# Designing an antibody Fv against a Mobiluncus DUF3046 protein

The target is a DUF3046 domain-containing protein from Mobiluncus.

Target sequence, possibly a single domain: MPAFQGGPVQRGMTRSQFKQALAEVFPHGLGETLVSDQVLTEWGMTAHQALERGADPLEVWQALLRATDRDTEENLFWHRRDLHASRH

Starting Fv, numbered sequentially along each chain: VH: EVQLVESGGGLVQPGGSLRLSCATSGYTPGLKGIHWVRQAPGKGLEWVASIGLIRGTTNYNQRFKGRFTISLDKSKRTAYLQMNSLRAEDTAVYYCASQSYDGLAYWGQGTLVTVSS VL: DIQMTQSPSSLSASVGDRVTITCRASQSLTRFNISNLHWYQQKPGKAPKVLISYGKYLESGVPSRFSGSGSGTDFTLTISSLQPEDFATYYCQHVRNRLWTFGQGTKVEIK

In silico complex, binder last:
């Protein structure tokens, strides 16, 4: 059973970063639908419900990626990317 | 919108080498990587390789294992495909394409590689 | 590895005809109601372009006569009323385990 935590985000993902990453990986509103509708086995509830109860956004993110076969290095480490440098 | 321009194609003898370039510009939501896709004359599309824009992670079609190498120079916004030990069956138009989400949304014009004696 | 087969390999049809093209996969391409299957059009001498993403979403600028349907292993691209500019080859594509695969293509010729 994964732990709920509201701890530091130094190596983790913020909720704002989670929302941004979701839109960058899932087009057509598919990410929002996945977060609200799909029960994650690790928590026994939806990603939305888990986050409201303090689940670590990075753990939820990684679980969503694994569940949808999108656990690539580019997606798993989204929160550590240098977006501005890669665009320039 | 992403724009891609391939260069470096031409005539090469069997066993030779060639490096293709893909100059990129622009941005689109979900932009993940640059891919090479080839098409032999009269044939279908064949995925060759990809490189991720964030982590530089490469993936290859197993058919080309050991002969083709994809790379990226972020400062020049240019991806490369190094092709070694070329064979006649490598004759094709080589496209670079940018990945948006799980599809290849933007494509260059293609560059022709002809492997012939 | 997932194998995909398009049917038919080629077809001839008249302007105004309804055309259907199928893509069948050896394993399901659908997880959590998300189908990782995309349709491309390639006109002679041109690069391909995306028509339909995720099995059913019409890409911007694509005429509404194009539609996609299906889930699991069987997907269909439909052109409801074939036009002369639809003469092209159509490909399905998926990604799994970081490997990209195109179907063999379906060539549509105007009779």
């Amino acid at each position: 059973m994964p732990a709920f935590q509201g701890g530091p985000v130094q190596r983790g993902m913020t909720r704002s970063q989670f929302k941004q990453a979701l839109a960058e990986v899932f087009p057509h509103g598919l990410g929002e639908t996945l977060v609200s509708d799909q029960v994650l086995t690790e928590w026994g509830m939806t990603a939305h419900q888990a986050l409201e109860r303090g689940a670590d956004p990075l753990e939820v993110w990684q679980a969503l990626l694994r569940a949808t076969d999108r656990d690539t290095e580019e997606n798993l480490f989204w929160h550590r990317r240098d977006l501005h440098a890669s665009r320039h | 919108e992403v724009q891609l321009v391939e260069s470096g194609g031409g005539l090469v003898q069997p066993g030779g080498s060639l490096r293709l370039s893909c100059a990129t510009s622009g941005y689109t939501p979900g932009l993940k990587g640059i891919h090479w896709v080839r098409q032999a004359p009269g044939k279908g599309l064949e995925w060759v390789a990809s490189i991720g824009l964030i982590r530089g992670t490469t993936n290859y079609n197993q058919r080309f294992k050991g002969r083709f190498t994809i790379s990226l120079d972020k400062s020049k916004r240019t991806a490369y495909l190094q092709m070694n030990s070329l064979r006649a069956e490598d004759t094709a138009v080589y496209y670079c394409a940018s990945q948006s989400y799980d599809g290849l949304a933007y494509w260059g014009q293609g560059t022709l590689v002809t492997v012939s004696s | 590895d997932i194998q995909m087969t398009q049917s038919p390999s080629s077809l001839s049809a008249s302007v105004g005809d309804r055309v259907t093209i199928t893509c069948r996969a050896s394993q399901s391409l659908t997880r959590f109601n998300i189908s990782n299957l995309h349709w491309y059009q390639q006109k002679p001498g041109k690069a391909p372009k995306v028509l339909i993403s995720y099995g059913k979403y019409l890409e911007s600028g694509v005429p509404s006569r194009f539609s996609g349907s299906g889930s699991g292993t069987d997907f269909t691209l439909t052109i409801s009323s074939l036009q002369p500019e639809d003469f092209a080859t159509y490909y399905c594509q998926h990604v799994r385990n970081r490997l990209w695969t195109f179907g063999q293509g379906t060539k549509v010729e105007i009779k």

Every structure and binding outcome described here is a computational prediction rather than a measurement.

## 1. VL positions 36 and 57

What happens when VL takes N to Q at position 36 and Y to E at position 57?

The candidate is predicted to bind far more weakly, so the starting design remains the incumbent. VL N36 only grazes target R70, while VL Y57 in CDR-L2 rests against target H28 and L30. Glutamate probably suits that leucine poorly, but the candidate cannot be placed reliably, so its new contacts are unknown.

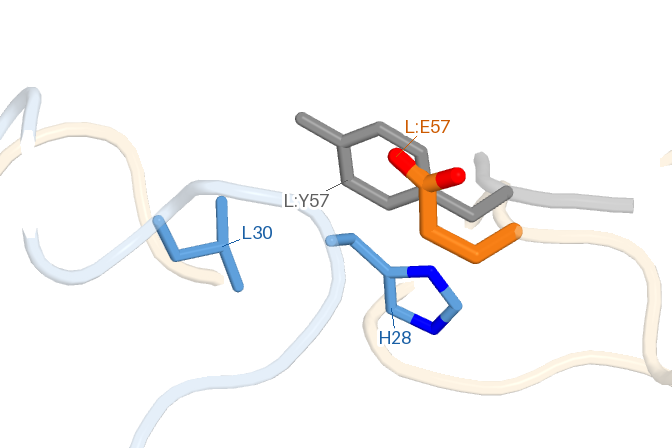
VL Y to E at position 57, with the old side chain gray, the new one orange and target H28 and L30 blue. Throughout, dashed lines are the polar contacts of just the one model drawn; only those that persist from model to model count as bonds in the text.

## 2. VH positions 30 and 103

How does VH fare with G to D at position 30 and G to Y at position 103?

The pair is predicted to strengthen binding, and both swaps carry forward. VH position 30 brushes target E24 before and after, and neither residue at VH 103 holds a steady target contact. Elsewhere, VL F32 gains target T68, while VH Y101 loses its hydrogen bond to the target A23 backbone and VL Y54 leaves target H28. These contacts do not clearly explain the gain.

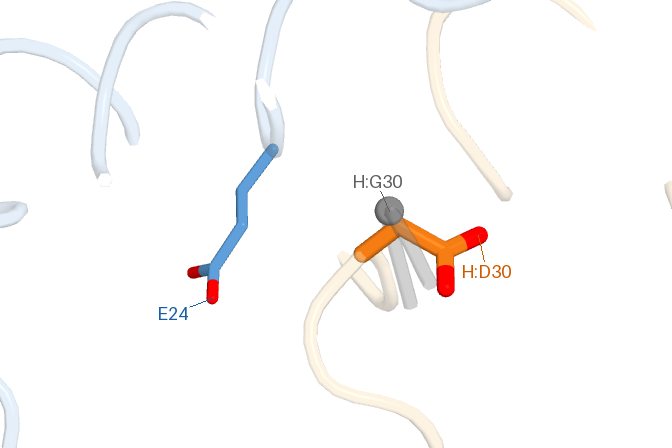
VH G to D at position 30, beside target E24.

## 3. VH positions 32 and 54

What follows from K to G at position 32 and I to L at position 54 in VH?

A large predicted loss follows, and the incumbent stays. VH K32 hydrogen-bonds to target N75 and the E24 backbone, although it lies near the similarly charged target R81. VH I54 packs against target E74 and R81 and bonds to E74 through its backbone. Removing the lysine or changing the isoleucine's branching could disturb these contacts, but the new arrangement is too uncertain to tell.

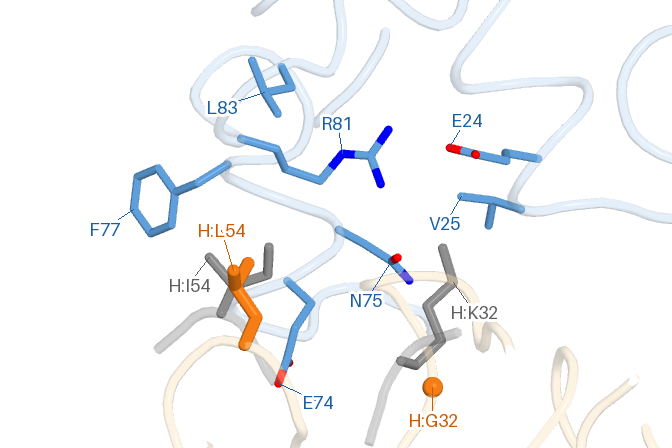
VH I to L at position 54 and K to G at position 32, with target E24, E74, N75 and R81.

## 4. VH position 30 and VL position 32

What comes of D to G at position 30 in VH with F to M at position 32 in VL?

This candidate is predicted to bind more tightly and becomes the incumbent. The restored VH glycine still skims target E24. In CDR-L1, VL M32 covers the same target residues as phenylalanine: L34, Q38, A67 and T68. VL E59 also gains a hydrogen bond to target H28. Flexible methionine may fit its partly nonpolar patch better than a rigid ring, though the pairing does not isolate that swap.

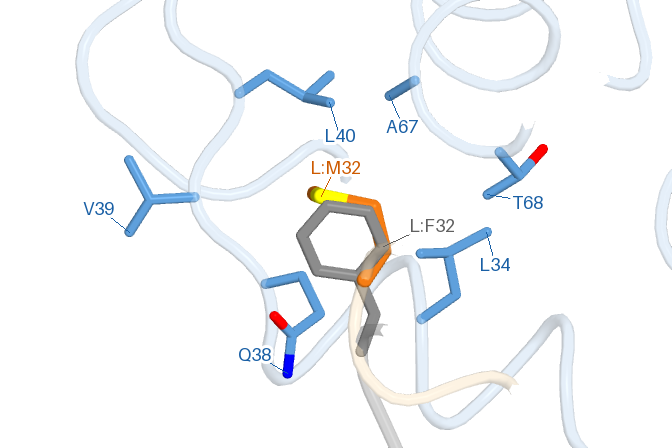
VL F to M at position 32, among target L34, Q38, A67 and T68.

## 5. VH position 101 and VL position 57

How do Y to R at position 101 in VH and Y to N at position 57 in VL affect the design?

It scores far below the incumbent. In CDR-H3, VH Y101 lies across target E24, V25 and P27. Arginine bonds to the E24 backbone but keeps only the P27 packing. VL N57 retains target H28 and loses L30, and CDR-H2 sheds contacts with target E74 and F77. The polar replacements probably cover nonpolar surface less well than the rings.

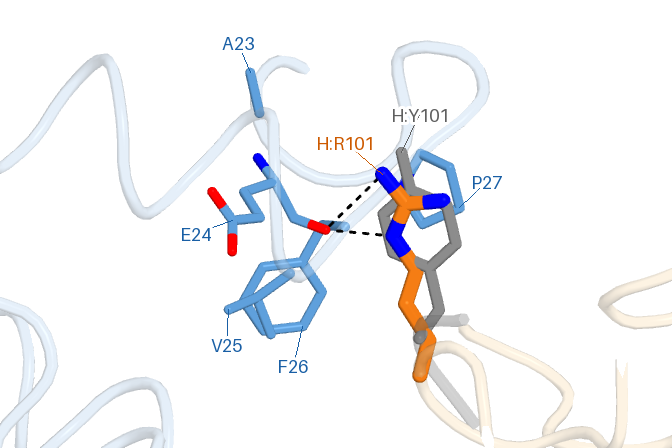
VH Y to R at position 101, near target E24, V25 and P27.

## 6. VL positions 32 and 56

What if VL takes M to F at position 32 and K to S at position 56?

The swaps are predicted to weaken binding and are dropped. VL F32 keeps target L34, Q38 and A67 but loses T68, while VH Y101 picks up target F26. Neither residue at VL 56 engages the target steadily, which makes position 32 the likelier cause.

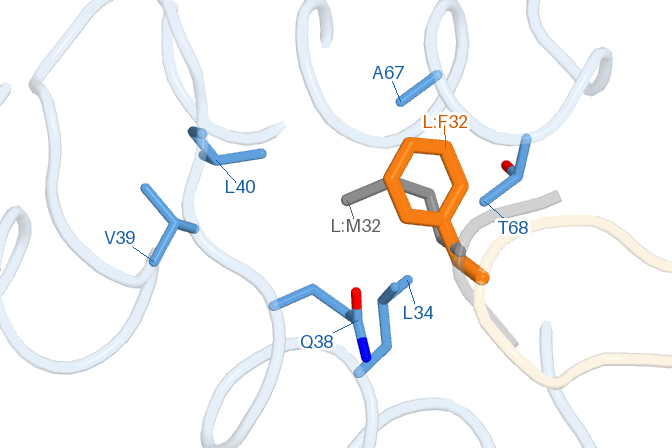
VL M to F at position 32, with target L34, Q38, A67 and T68.

## 7. VH position 54 and VL position 34

Where do I to N at position 54 in VH and I to W at position 34 in VL lead?

They lead to a large predicted loss, and neither is kept. VH N54 still meets target R81 but gives up the isoleucine's packing and backbone hydrogen bond with target E74. VL W34 keeps target F26 and L30 and also reaches R70, yet VL M32 loses target T68 and VL E59 loses target H28. The bulky ring may displace its neighbours, and asparagine may be too polar to replace isoleucine.

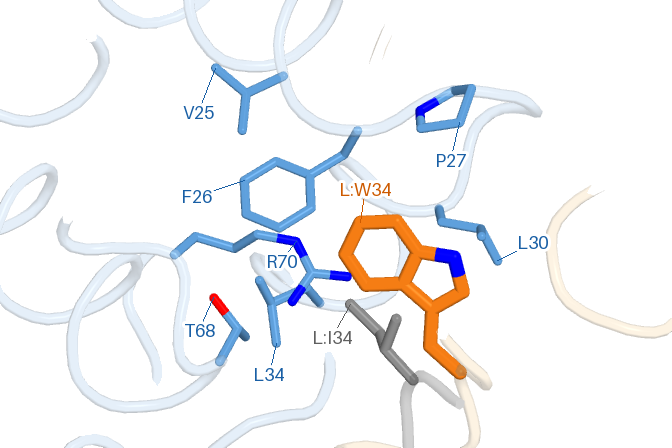
VL I to W at position 34, beside target F26, L30 and R70.

## 8. VH positions 55 and 101

What is the effect of R to G at position 55 and Y to K at position 101 in VH?

The candidate is predicted to bind more weakly and is set aside. VH G55 preserves the backbone hydrogen bond to target E74 but has no side chain to lay against E73 and F77. VH K101 touches target E24, V25 and P27, as tyrosine does, and adds a bond to the E24 backbone. Either the lost packing or the missing ring could be responsible.

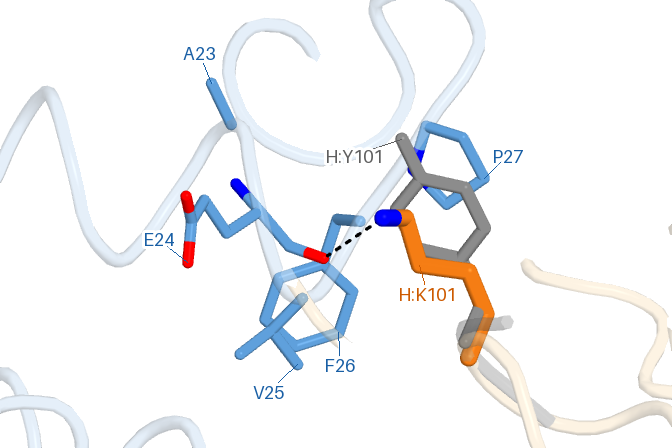
VH Y to K at position 101, alongside target E24, V25 and P27.

## 9. VH position 52 and VL position 54

How does the design respond to G to N at position 52 in VH and Y to A at position 54 in VL?

Predicted binding is about the same, so the incumbent stands. VH N52 turns a glancing contact with target E74 into packing, while VH I54 and R55 lose their backbone bonds to it. VL A54 gives up the tyrosine's hold on target P27 and scarcely reaches L30, and VH Y101 gains target F26. Gains and losses may cancel.

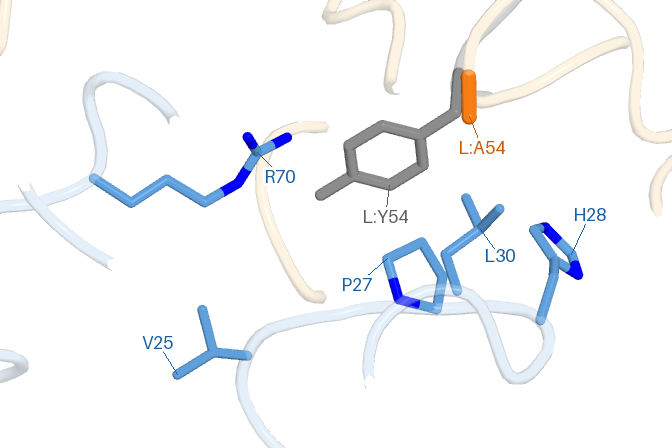
VL Y to A at position 54, near target P27, H28 and L30.

## 10. VL positions 31 and 33

What do R to Q at position 31 and N to G at position 33 do in VL?

They leave predicted binding essentially unchanged and are not adopted. VL R31 leans on target D69, whereas glutamine only brushes A67, T68 and D69. VL position 33 grazes target Q38 with either residue. Both CDR-L1 side chains seem to contribute little.

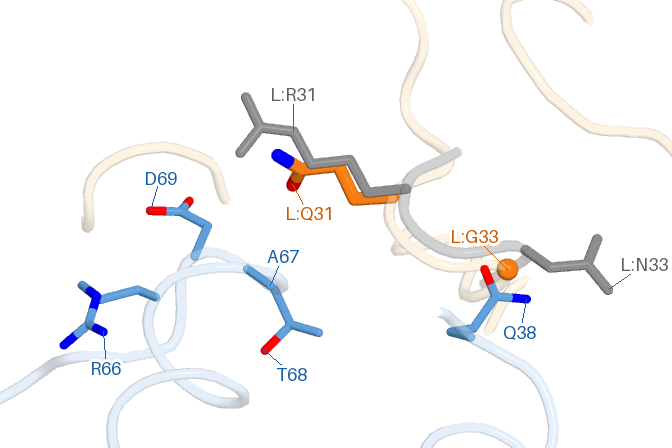
VL R to Q at position 31 and N to G at position 33, with target Q38, A67, T68 and D69.

## 11. VL positions 54 and 57

What happens with Y to R at position 54 and Y to W at position 57 in VL?

The pair is predicted to weaken binding greatly, so both tyrosines stay. VL R54 keeps target P27 but brings positive charge close to target R70, and VL W57 keeps only target H28. Both positions lose target L30, as does VL I34. VL N36 gains a hydrogen bond to target R70, while VL E59 loses its bond to H28. Repulsion and an uncovered leucine are plausible causes.

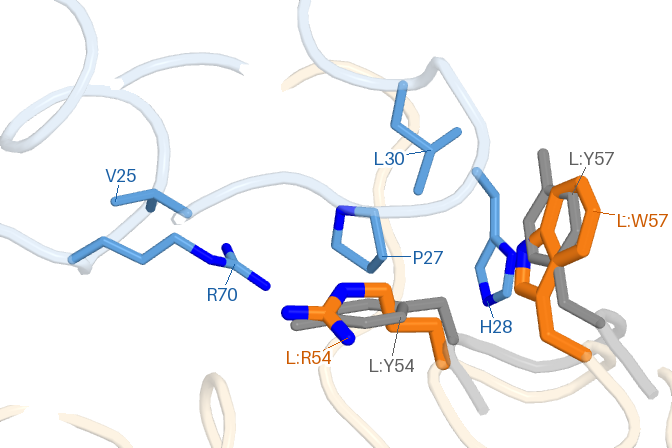
VL Y to R at position 54 and Y to W at position 57, with target P27, H28, L30 and R70.

## 12. VH position 101 and VL position 32

How does Y to H at position 101 in VH combine with M to F at position 32 in VL?

The combination scores below the incumbent. VH H101 bonds to the target E24 backbone and keeps P27, but no longer packs against E24 or V25. VL F32 matches the methionine's contacts here, while VL E59 loses its bond to target H28. Histidine's smaller ring may cover too little, though either swap could contribute.

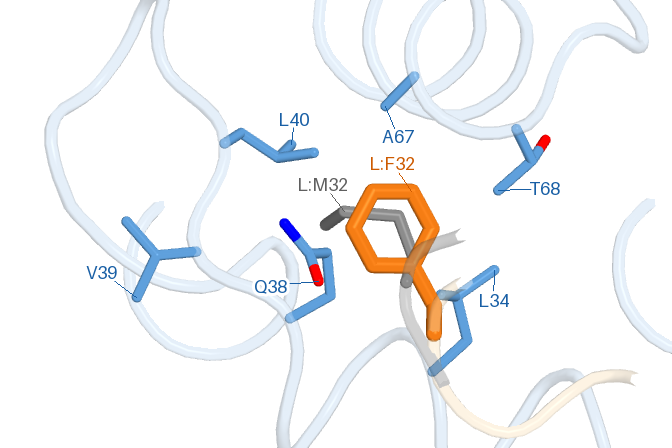
VL M to F at position 32, next to target L34, Q38, A67 and T68.

## 13. VL positions 33 and 56

What results from N to G at position 33 and K to S at position 56 in VL?

The candidate scores about level with the incumbent and does not replace it. VL position 33 still just reaches target Q38, and VL 56 still has no lasting contact. This supports the inference that phenylalanine causes the predicted loss in candidate 6.

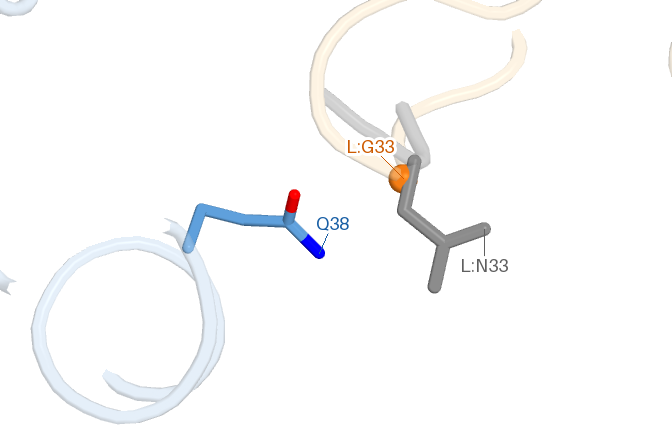
VL N to G at position 33, beside target Q38.

## 14. VH positions 57 and 102

What if VH carries T to A at position 57 and D to K at position 102?

It is predicted to bind far more weakly, and the incumbent holds. Alanine removes the hydrogen bond from VH T57 to target E73. VH D102 forms a salt bridge with target R70, whereas lysine lies against that arginine and bonds to the target D69 backbone. CDR-H2 also loses contacts with target E74 and F77. The charge reversal is a likely cause, but it is not tested alone.

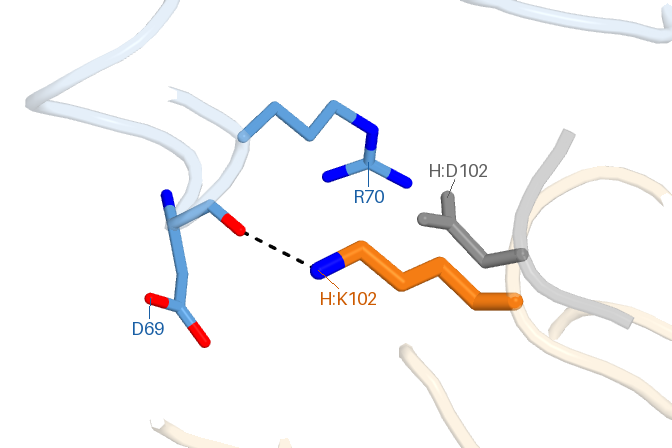
VH D to K at position 102, with target D69 and R70.

## 15. VL positions 57 and 98

How does VL fare with Y to R at position 57 and R to T at position 98?

The result is a predicted loss, so neither swap carries forward. VL R57 keeps target H28 but loses L30. In CDR-L3, VL T98 still meets target T72 but lacks the arginine's bond to the D71 backbone. New hydrogen bonds from VH G56 and T57 to target E74 apparently do not compensate.

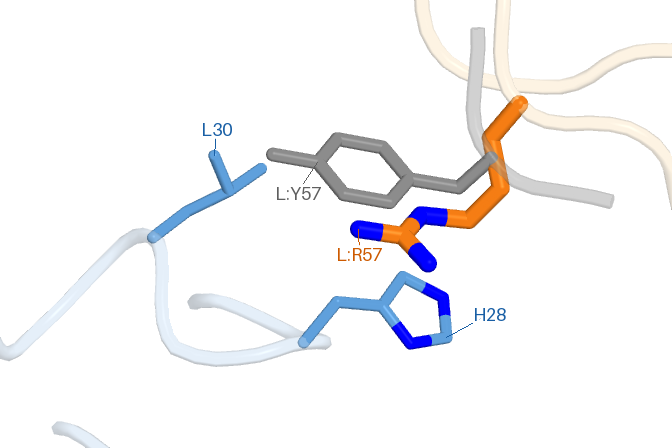
VL Y to R at position 57, near target H28 and L30.

## 16. VH position 55 and VL position 98

What follows from R to K at position 55 in VH and R to Q at position 98 in VL?

Predicted binding hardly moves, and the incumbent remains. VH K55 preserves the packing against target E73 and F77 and the backbone bond to E74, which VH G56 and T57 now also bond to. VL Q98 keeps target T72 but loses the D71 bond. That bond therefore looks dispensable, pointing to VL position 57 as the likelier problem in candidate 15.

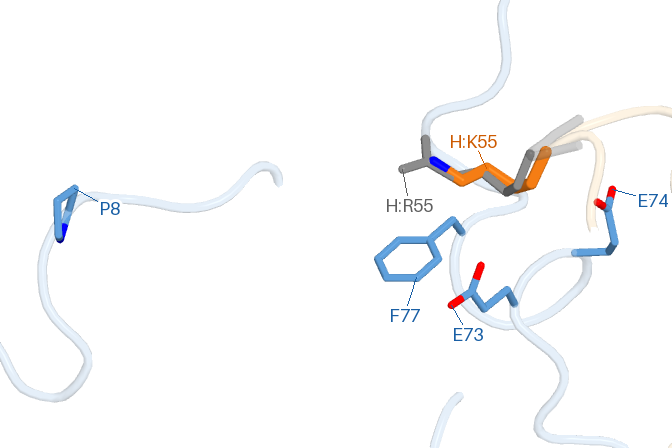
VH R to K at position 55, among target E73, E74 and F77.

## The resulting design and the target's preferences

Candidate 4 is the best overall and scores far above the start. It differs by G to Y at position 103 in VH and F to M at position 32 in VL, and its interface is predicted with confidence.

Final sequence: VH: EVQLVESGGGLVQPGGSLRLSCATSGYTPGLKGIHWVRQAPGKGLEWVASIGLIRGTTNYNQRFKGRFTISLDKSKRTAYLQMNSLRAEDTAVYYCASQSYDYLAYWGQGTLVTVSS VL: DIQMTQSPSSLSASVGDRVTITCRASQSLTRMNISNLHWYQQKPGKAPKVLISYGKYLESGVPSRFSGSGSGTDFTLTISSLQPEDFATYYCQHVRNRLWTFGQGTKVEIK

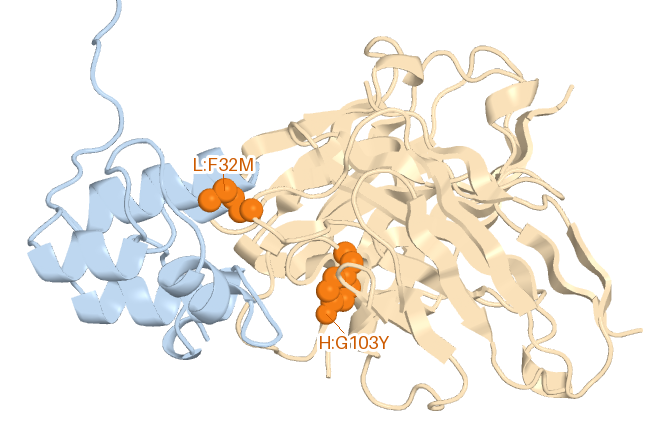
The whole final complex, with the target pale blue, the binder pale orange and side chains that differ from the start as orange spheres.

Because the swaps come in pairs, preferences at single positions are inferences. The predictions favor well-fitted nonpolar cover of the target: tyrosine at VH 101 over V25 and P27, tyrosine at VL 57 over H28 and L30, isoleucine at VL 34 against F26 and L30, and methionine at VL 32 against L34, Q38, A67 and T68. VH Y103 is retained, although no direct contact explains its role.

They also favor aspartate at VH 102 opposite target R70. Along target E73, E74 and F77, they favor isoleucine at VH 54, a long arginine or lysine at VH 55 and a hydrogen-bonding threonine at VH 57. VL S53 and E59 bond to target H28, and VL R96 and N97 to target D69, but these positions are untested.

VL positions 31, 33, 56 and 98 appear tolerant, and VL 54 accepts alanine in the pairing tried. The predictions argue against positive charge beside target R70, extra bulk at VL 34, glycine at VH 32 or 55, and replacing the tyrosines at VH 101 and VL 57, even with the other aromatic rings tried.